# Fitting a nanobody to a cupin's patchwork of charges

How do you bind a surface where acids, bases and greasy side chains sit side by side? A charge that suits one neighbor may repel the next, and any polar group that gets buried needs a partner to replace the water it loses. That is the problem posed by this site on an (S)-ureidoglycine aminohydrolase cupin domain-containing protein from Alphaproteobacteria.

The target sequence: MNKGLITNFSKNAPVRQVVDDTKNNISGDPLFGRWLHFEDRSGVIRSGVWEANKSVFLDVMDGIVEFCQIIEGEVTIKSLDDGTVQTMKVGDAFVMENGSRMEWTVDNYVKKTFVIVRIAENRD

The starting binder, a 115-residue nanobody: QVQLQESGGGLVQPGGSLRLSCAASGSGISDYTFGWYRQPPGKQREWVATISSKDRTKYADSVKGRFAISRDNAKNTVYLQMNDLKPEDTAVYYCNADDTFFYSWGQGTQVTVSS

Computed backbone of the complex, before any changes:
Amino acid sequence: MNKGLITNFSKNAPVRQVVDDTKNNISGDPLFGRWLHFEDRSGVIRSGVWEANKSVFLDVMDGIVEFCQIIEGEVTIKSLDDGTVQTMKVGDAFVMENGSRMEWTVDNYVKKTFVIVRIAENRD
Amino acid sequence: QVQLQESGGGLVQPGGSLRLSCAASGSGISDYTFGWYRQPPGKQREWVATISSKDRTKYADSVKGRFAISRDNAKNTVYLQMNDLKPEDTAVYYCNADDTFFYSWGQGTQVTVSS
């Protein structure tokens, strides 16, 4: 039993992974980085820190919901579902719901904390 | 879930070559991003190379021009060709597979470069 455990992202950082989580890089040659601080034993929750350099890419929430909070830099996100466009800056927090299709534009740099939750089909 | 097993490590003299293999089982690998990482003696694990599901490759500066990552989806295997090896390349080398839902590491293979 793991009662009372706290995973502090500021301590004992995991290896920085270079990742390519997107299927469709639209422009740039991004070097996406991720520190995966927490993954639950059942594979339902992942949490950590993620970063990107200058890039434009498609991000699709397929079977997941993702919470993000920007901790450095900024990103502009366009919803491909309704065309809304928002620029997310340090301190902004947002949720991308299952089925969302987003275009991310990183003009310079962005870093965020995230929580990804896998959803069960029958919970829709 | 994908399970990973590295092989091909060993003792080699400086300037030599080795080819590491990362055999995957449990599922096909076409949707996965793969990476090679290494842990030098007394140091933290560090990134070496990545190959995306679309065969885009990226390398750490310390290995550019000497190492090449590749994949063979039909054989469920990812490779790291290491040329012009140097003593600082001495490490345990780990294969990593990742997609949106699943994340796996291999057990590692020792590479030792010494005269």
């Amino acid at each position: 039993m793991n009662k009372g455990l706290i995973t502090n992202f500021s301590k004992n950082a995991p290896v920085r992974q270079v990742v390519d989580d997107t299927k469709n890089n639209i422009s740039g040659d991004p070097l996406f980085g991720r520190w995966l601080h927490f993954e639950d034993r059942s594979g339902v929750i992942r949490s950590g820190v993620w970063e990107a350099n200058k890039s434009v890419f498609l991000d699709v929430m397929d079977g997941i919901v993702e919470f993000c909070q920007i901790i450095e830099g900024e990103v502009t996100i366009k919803s491909l579902d309704d065309g809304t466009v928002q620029t997310m800056k340090v301190g902004d927090a947002f949720v991308m719901e299952n089925g969302s299709r987003m275009e991310w534009t990183v003009d310079n740099y962005v870093k965020k904390t995230f929580v990804i939750v896998r959803i069960a089909e029958n919970r829709d | 879930q994908v399970q990973l097993q590295e092989s091909g490590g060993g003792l080699v003299q400086p300037g030599g070559s080795l080819r590491l293999s990362c055999a995957a089982s449990g599922s096909g690998i076409s949707d996965y991003t793969f990476g090679w990482y290494r842990q030098p003696p007394g140091k933290q694990r560090e990134w070496v190379a990545t190959i995306s599901s679309k065969d885009r490759t990226k390398y750490a500066d310390s290995v550019k021009g000497r190492f090449a990552i590749s994949r063979d989806n039909a054989k469920n295997t990812v490779y790291l060709q290491m040329n012009d090896l140097k003593p600082e390349d001495t490490a345990v080398y780990y294969c990593n597979a990742d997609d949106t839902f699943f994340y796996s590491w291999g057990q590692g293979t020792q590479v030792t470069v010494s005269s």

Residues are numbered sequentially along each chain, without an antibody numbering scheme. All structures and binding effects here come from computation, not experiment. Each mutant is built on the best design so far, the current lead, and compared with it.

## 1. Thr50Phe/Lys58Ala/Phe102Gln

Thr50Phe/Lys58Ala/Phe102Gln leaves predicted binding essentially unchanged. In the binder's CDR2 loop, position 50 trades a hydrogen bond to the target's Val18 backbone for ring contacts with Val18, Asp20 and Leu31. Ala58 still touches target Leu31 but gives up the salt bridge to Asp29. In CDR3, Gln102 only grazes target Arg46, where phenylalanine made a backbone hydrogen bond and also leaned on Arg118. Gains and losses may cancel, and the starting design remains the current lead.

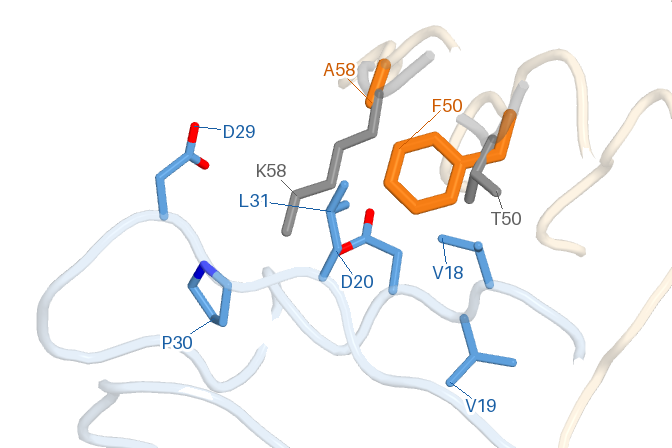
Thr50Phe and Lys58Ala near target Val18, Asp20, Asp29 and Leu31, with old side chains in gray, new ones in orange and target residues in blue. Dashes in these pictures mark polar contacts in a single prediction; the text goes by what most predictions agree on, which may be fewer bonds.

## 2. Thr33Ser/Asp98Leu

With Thr33Ser/Asp98Leu, predicted binding is sharply reduced, and the model cannot place the binder reliably. Thr33 in CDR1 had hydrogen-bonded to the target's Asp20 backbone, while Asp98 in CDR3 formed salt bridges with target Arg34 and Arg46. Leucine offers those arginines no countercharge, which makes it the likelier culprit, though the changes are not separated here.

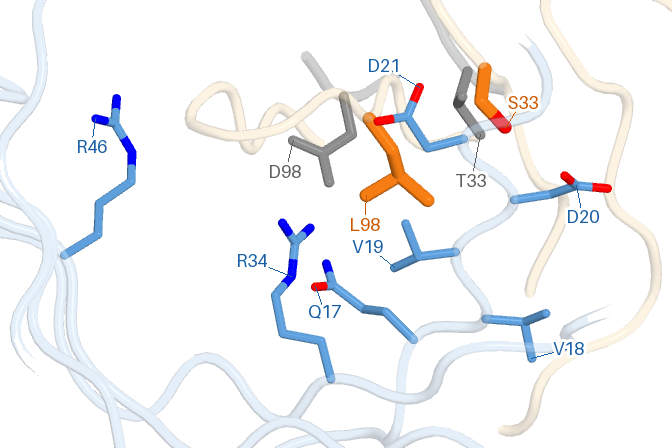
Asp98Leu and Thr33Ser, with target Asp20, Asp21, Arg34 and Arg46.

## 3. Asp31Gly/Ser53Thr/Phe101Tyr

Asp31Gly/Ser53Thr/Phe101Tyr reduces predicted binding. Binder positions 31 and 53 have little contact with the target before or after. In CDR3, Tyr101 keeps the contact with target Ile64 and gains a hydrogen bond to the Asp62 backbone, but loses Gly63 and Arg118. The binder's Asp99 also loses its backbone hydrogen bond to target Arg46. The new bond may not repay those losses.

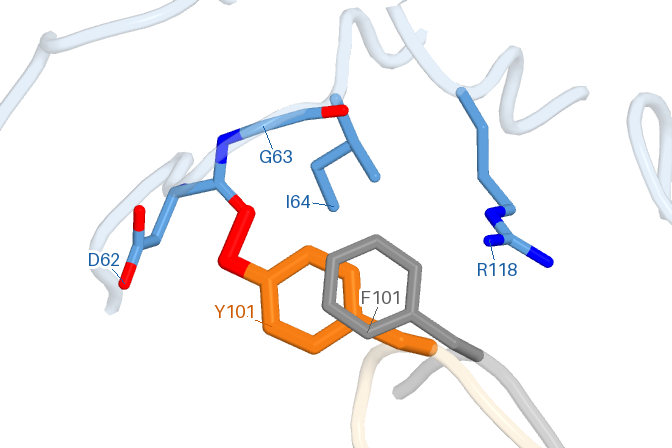
Phe101Tyr beside target Asp62, Gly63, Ile64 and Arg118.

## 4. Lys58Asn/Phe102Tyr/Tyr103Asp

For Lys58Asn/Phe102Tyr/Tyr103Asp, predicted binding is greatly improved, and this mutant becomes the current lead.

The binder's Tyr103 had simply rested against target Leu36. Asp103 keeps that contact and adds a salt bridge to Arg34, a hydrogen bond to Gln17 and a backbone hydrogen bond to Glu39. Tyr102 moves from target Arg46 and Arg118 to the loop at Ser42 and Gly43, hydrogen-bonding to the Ser42 backbone. Asn58 exchanges the salt bridge with target Asp29 for a hydrogen bond to Asp20. The network around Asp103 is an appealing explanation, but any of the changes could contribute.

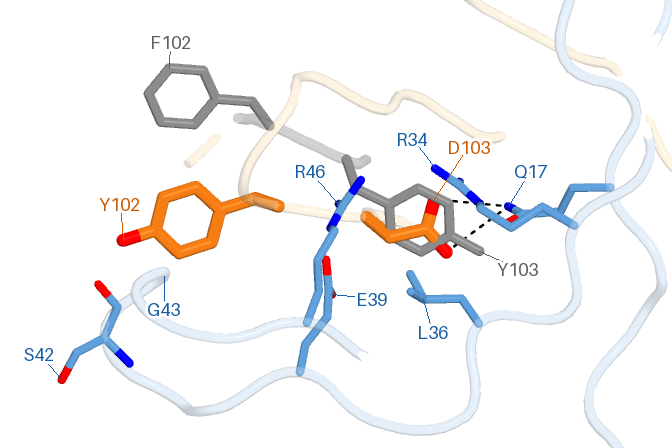
Tyr103Asp and Phe102Tyr among target Gln17, Arg34, Leu36, Glu39, Ser42 and Gly43.

## 5. Asp98Asn

Asp98Asn, on its own, reduces predicted binding. The salt bridges to target Arg34 and Arg46 give way to a faint contact with Arg34. The binder also shifts, and its Tyr102 comes away from target Ser42 and Gly43. Since asparagine is about the same size as aspartate, the charge appears to be what matters, even with the target's acidic Glu39 nearby.

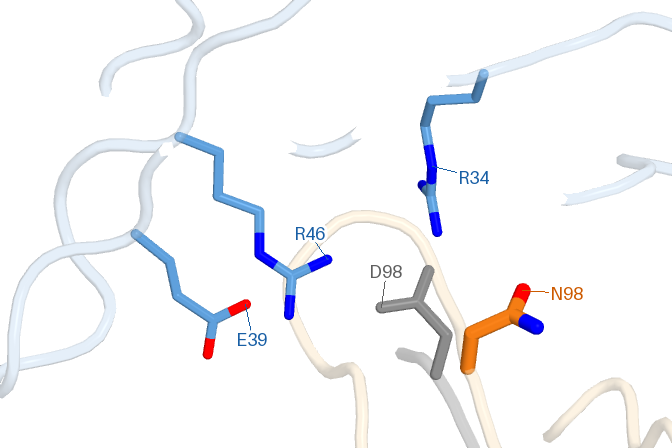
Asp98Asn with target Arg34, Glu39 and Arg46.

## 6. Tyr102Lys/Asp103Glu

Predicted binding is about the same after Tyr102Lys/Asp103Glu, so the current lead stays. Lys102 leaves target Ser42 but finds a salt bridge with Glu39 and a hydrogen bond to the Arg41 backbone. The longer Glu103 holds on to target Gln17, Leu36 and Glu39 while losing the salt bridge to Arg34. One ion pair may be compensating for the other.

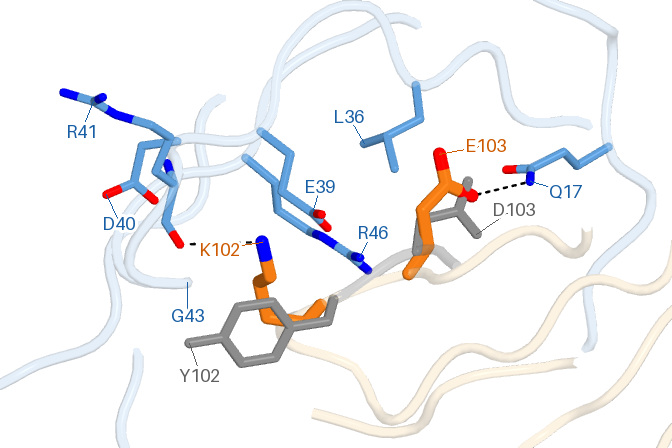
Tyr102Lys and Asp103Glu near target Gln17, Leu36, Glu39, Arg41 and Gly43.

## 7. Ser52Glu/Phe101His

Ser52Glu/Phe101His greatly reduces predicted binding, leaving no dependable model of the complex. Ser52 in CDR2 had skimmed target Asp20, so glutamate could bring like charges together. Histidine at 101 puts a more polar ring where phenylalanine lay against target Gly43, Ile64 and Arg118. Either could be responsible.

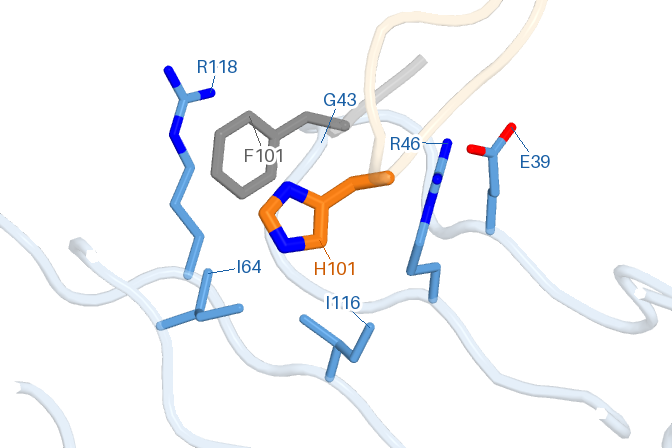
Phe101His laid onto the earlier design's pose, near target Gly43, Ile64 and Arg118.

## 8. Thr50Asp/Asn58Trp/Tyr102Arg

Thr50Asp/Asn58Trp/Tyr102Arg brings a steep reduction in predicted binding, and the binder's placement becomes uncertain. Asp50 would put a charge by the target's nonpolar Val18, Trp58 replaces a small hydrogen-bonding partner of target Asp20, and Arg102 replaces the ring on target Ser42 and Gly43. Lysine was tolerated at 102 in mutant 6, so positive charge there is an incomplete explanation.

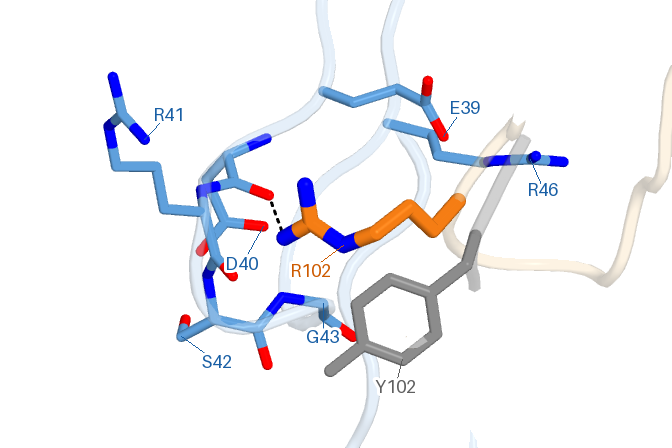
Tyr102Arg by the target stretch from Glu39 to Gly43, and Arg46.

## 9. Thr33Asn

Thr33Asn improves predicted binding and is carried forward into the current lead. By this stage Thr33 in CDR1 has no consistent contact with the target, and asparagine only brushes Asp20. An amide is a reasonable neighbor for a carboxylate, but so light a contact does not really explain the gain.

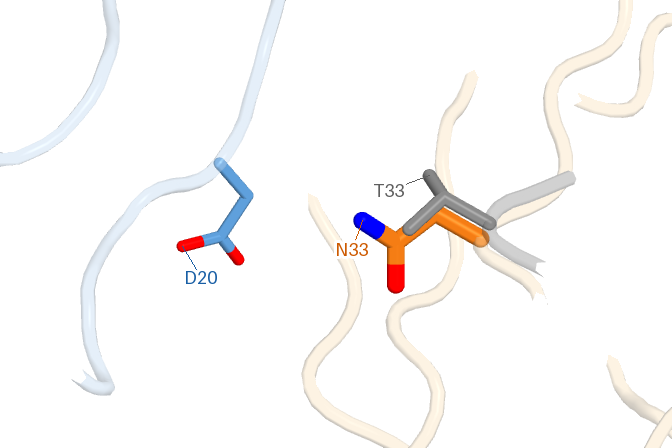
Thr33Asn next to target Asp20.

## 10. Asn33Lys/Asp103Lys

After Asn33Lys/Asp103Lys, predicted binding is heavily reduced, with no trustworthy binding geometry. Lys33 might have suited the nearby target Asp20. Lys103, however, reverses the charge that paired with target Arg34, and probably disturbs the hydrogen bond to Gln17 too. Repulsion there is a plausible cause, although Lys33 cannot be cleared.

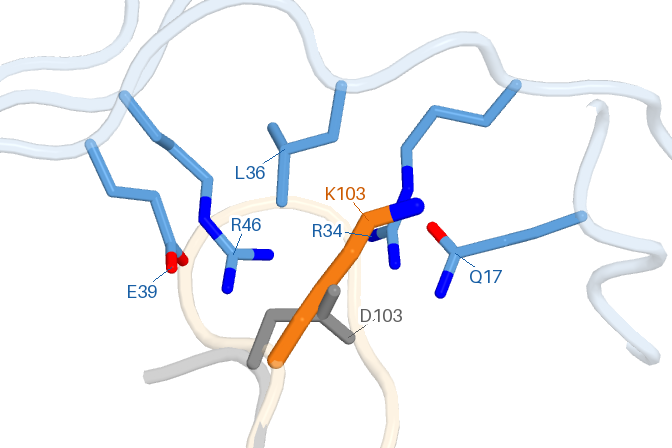
Asp103Lys laid onto the earlier design's pose, among target Gln17, Arg34, Leu36 and Glu39.

## 11. Asn96Tyr

Predicted binding is reduced by Asn96Tyr. At the base of CDR3, Asn96 had hydrogen-bonded to target Gln17. Tyrosine keeps that bond, lies against Gln17 and reaches Arg34 as well. But the binder's Asp103 loses its links to those same target residues, suggesting that the large ring displaces a more useful partner.

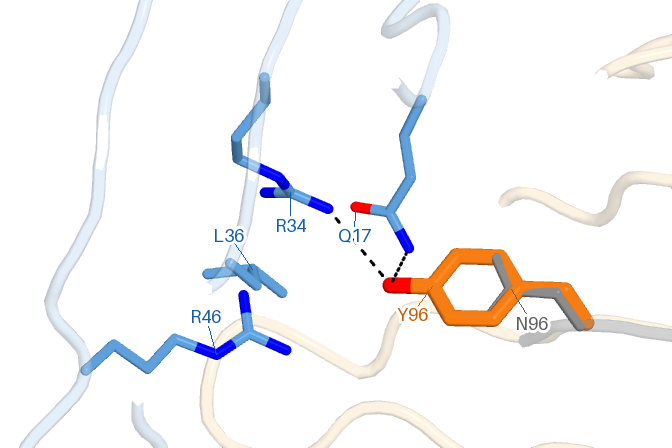
Asn96Tyr with target Gln17, Arg34, Leu36 and Arg46.

## 12. Asn58Arg

Asn58Arg also reduces predicted binding. In place of asparagine's hydrogen bond to target Asp20, arginine forms salt bridges with Asp20 and Asp29 and still touches Leu31. The binder's Arg56 gains a salt bridge to target Asp29 too. These contacts look favorable and do not account for the result, though crowding neighboring arginines may carry a cost.

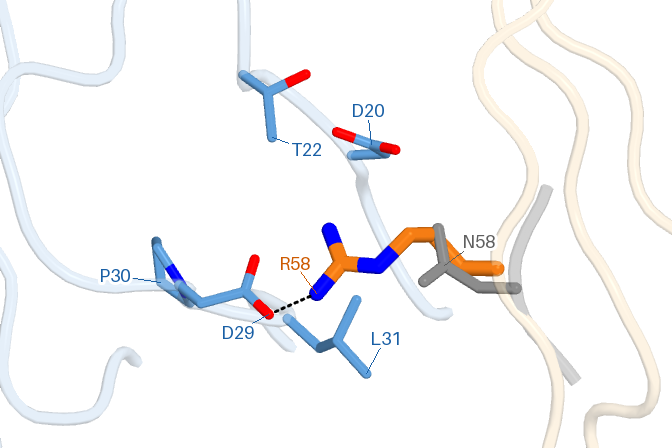
Asn58Arg near target Asp20, Asp29 and Leu31.

## 13. Asn96Arg

With Asn96Arg, predicted binding is strongly reduced. The hydrogen bond to target Gln17 survives, but a positive charge now sits close to target Arg34. Elsewhere, binder Arg56 loses its salt bridge to target Asp20, and Tyr102 loses some contact with target Ser42. Together with the tyrosine result, this suggests that position 96 has little room for bulk, and that repulsion adds to the penalty.

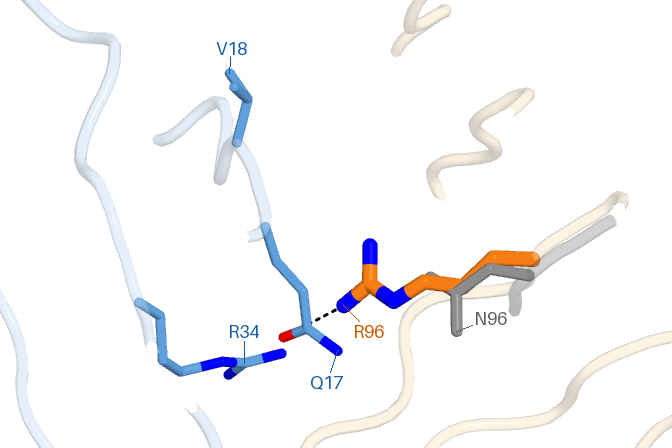
Asn96Arg beside target Gln17, Val18 and Arg34.

## 14. Ser52Asn/Asn58Thr/Asp98Gln

Ser52Asn/Asn58Thr/Asp98Gln gives reduced predicted binding. Asn52 makes fuller contact with target Asp20, while Thr58 loses its position's hydrogen bond to that residue. Gln98 only skims target Gln17, Val19 and Arg34, with no salt bridges, and binder Tyr102 again lets go of target Ser42. The pattern echoes Asp98Asn, so the missing charge probably contributes.

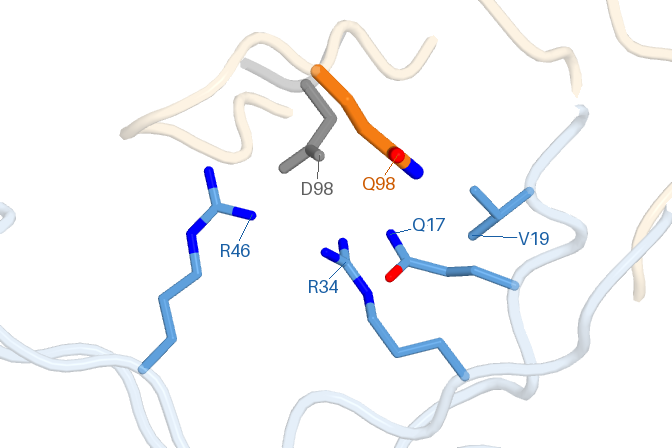
Asp98Gln with target Gln17, Val19, Arg34 and Arg46.

## 15. Arg56Ser/Phe101Leu/Asp103Trp

Arg56Ser/Phe101Leu/Asp103Trp reduces predicted binding drastically, and no convincing complex emerges. Serine removes the CDR2 arginine that bonded to target Asp20 and Thr22. Leucine replaces the ring against target Ile64 and Arg118, and tryptophan puts uncharged bulk where Asp103 engaged target Gln17 and Arg34. With so much altered at once, the blame cannot be assigned.

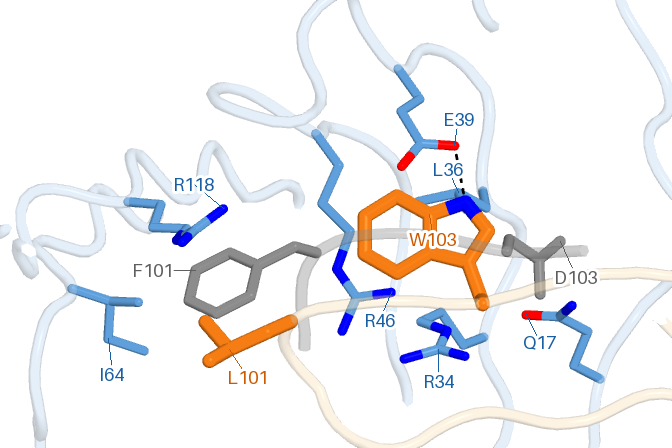
Asp103Trp and Phe101Leu with target Gln17, Arg34, Leu36, Ile64 and Arg118.

## 16. Phe101Ile/Tyr102Phe

Phe101Ile/Tyr102Phe improves predicted binding, making this mutant the current lead. Ile101 stays against target Arg118 and touches Gly43 instead of Ile64. Phe102, the original residue restored, gives up the hydrogen bond to the target's Ser42 backbone but lies along Arg41, Ser42 and Gly43. Binder Arg56 loses its bonds to target Asp20 and Thr22. A snugger nonpolar fit against the loop may outweigh the lost polar contacts, though neither change is tested alone.

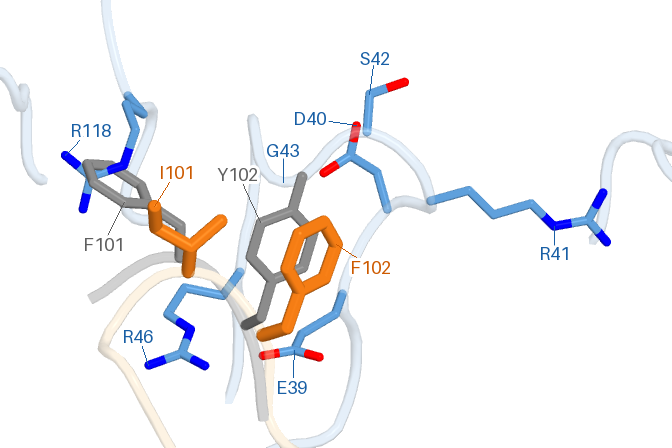
Tyr102Phe and Phe101Ile against target Arg41, Ser42, Gly43 and Arg118.

## 17. Thr50Pro/Phe102Gly

Predicted binding is severely reduced by Thr50Pro/Phe102Gly, and the model finds no reliable fit. Glycine strips away the ring covering target Arg41, Ser42 and Gly43, and may loosen CDR3. Thr50 had only slight contact with target Val18, but proline removes a backbone hydrogen-bond donor and could distort the binder's strand. Both are plausible causes.

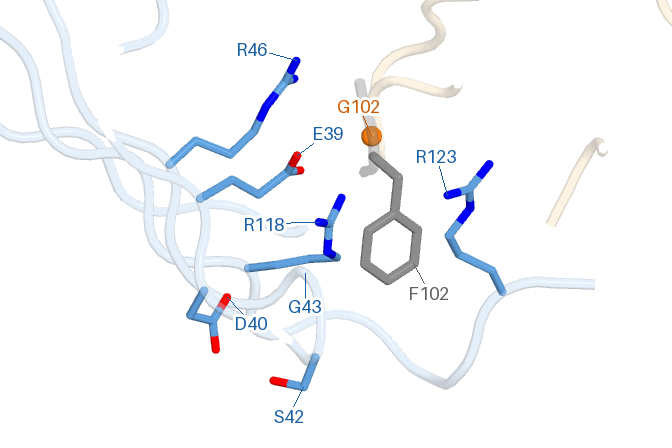
Phe102Gly near target Glu39, Ser42, Gly43, Arg46 and Arg118.

## What this target wants

The best design is mutant 16, which carries Thr33Asn/Lys58Asn/Phe101Ile/Tyr103Asp relative to the start. Its interface is modelled with confidence, and its predicted binding is greatly improved.

The final sequence: QVQLQESGGGLVQPGGSLRLSCAASGSGISDYNFGWYRQPPGKQREWVATISSKDRTNYADSVKGRFAISRDNAKNTVYLQMNDLKPEDTAVYYCNADDTIFDSWGQGTQVTVSS

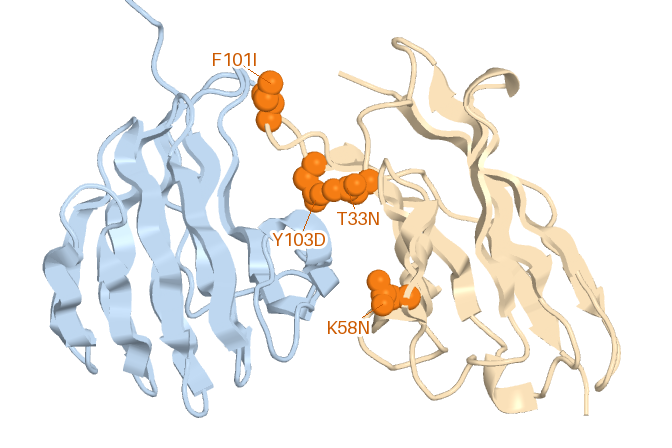
The whole final complex, with the target in pale blue, the binder in pale orange and side chains that differ from the start as orange spheres.

Above all, the predictions favor acidic CDR3 residues facing the target's arginines. Binder Asp98 pairs with Arg34 and Arg46, and even the closely matched asparagine falls short. Binder Asp103 links Gln17, Arg34, Leu36 and Glu39, with glutamate tolerated in the company of Lys102. Between the acids, the favored pair is nonpolar: Ile101 and Phe102, against the target's Arg41 to Gly43 loop and Arg118.

Elsewhere, the predictions favor small, neutral amides on the binder: Asn33 and Asn58 near target Asp20, and Asn96 near target Gln17. The framework residues Tyr37, Arg45, Trp47 and Trp105 cover the target's Val15, Gln17 and Val18, but were never varied.

The changes to avoid, according to the predictions, are removing the charge at binder position 98, adding bulk at 96, placing arginine at 58 and bringing a positive charge up to target Arg34. New acids at 50 or 52 are suspect too, although they were tried only in combination. At this site, an added contact is worth judging by what it does to its neighbors.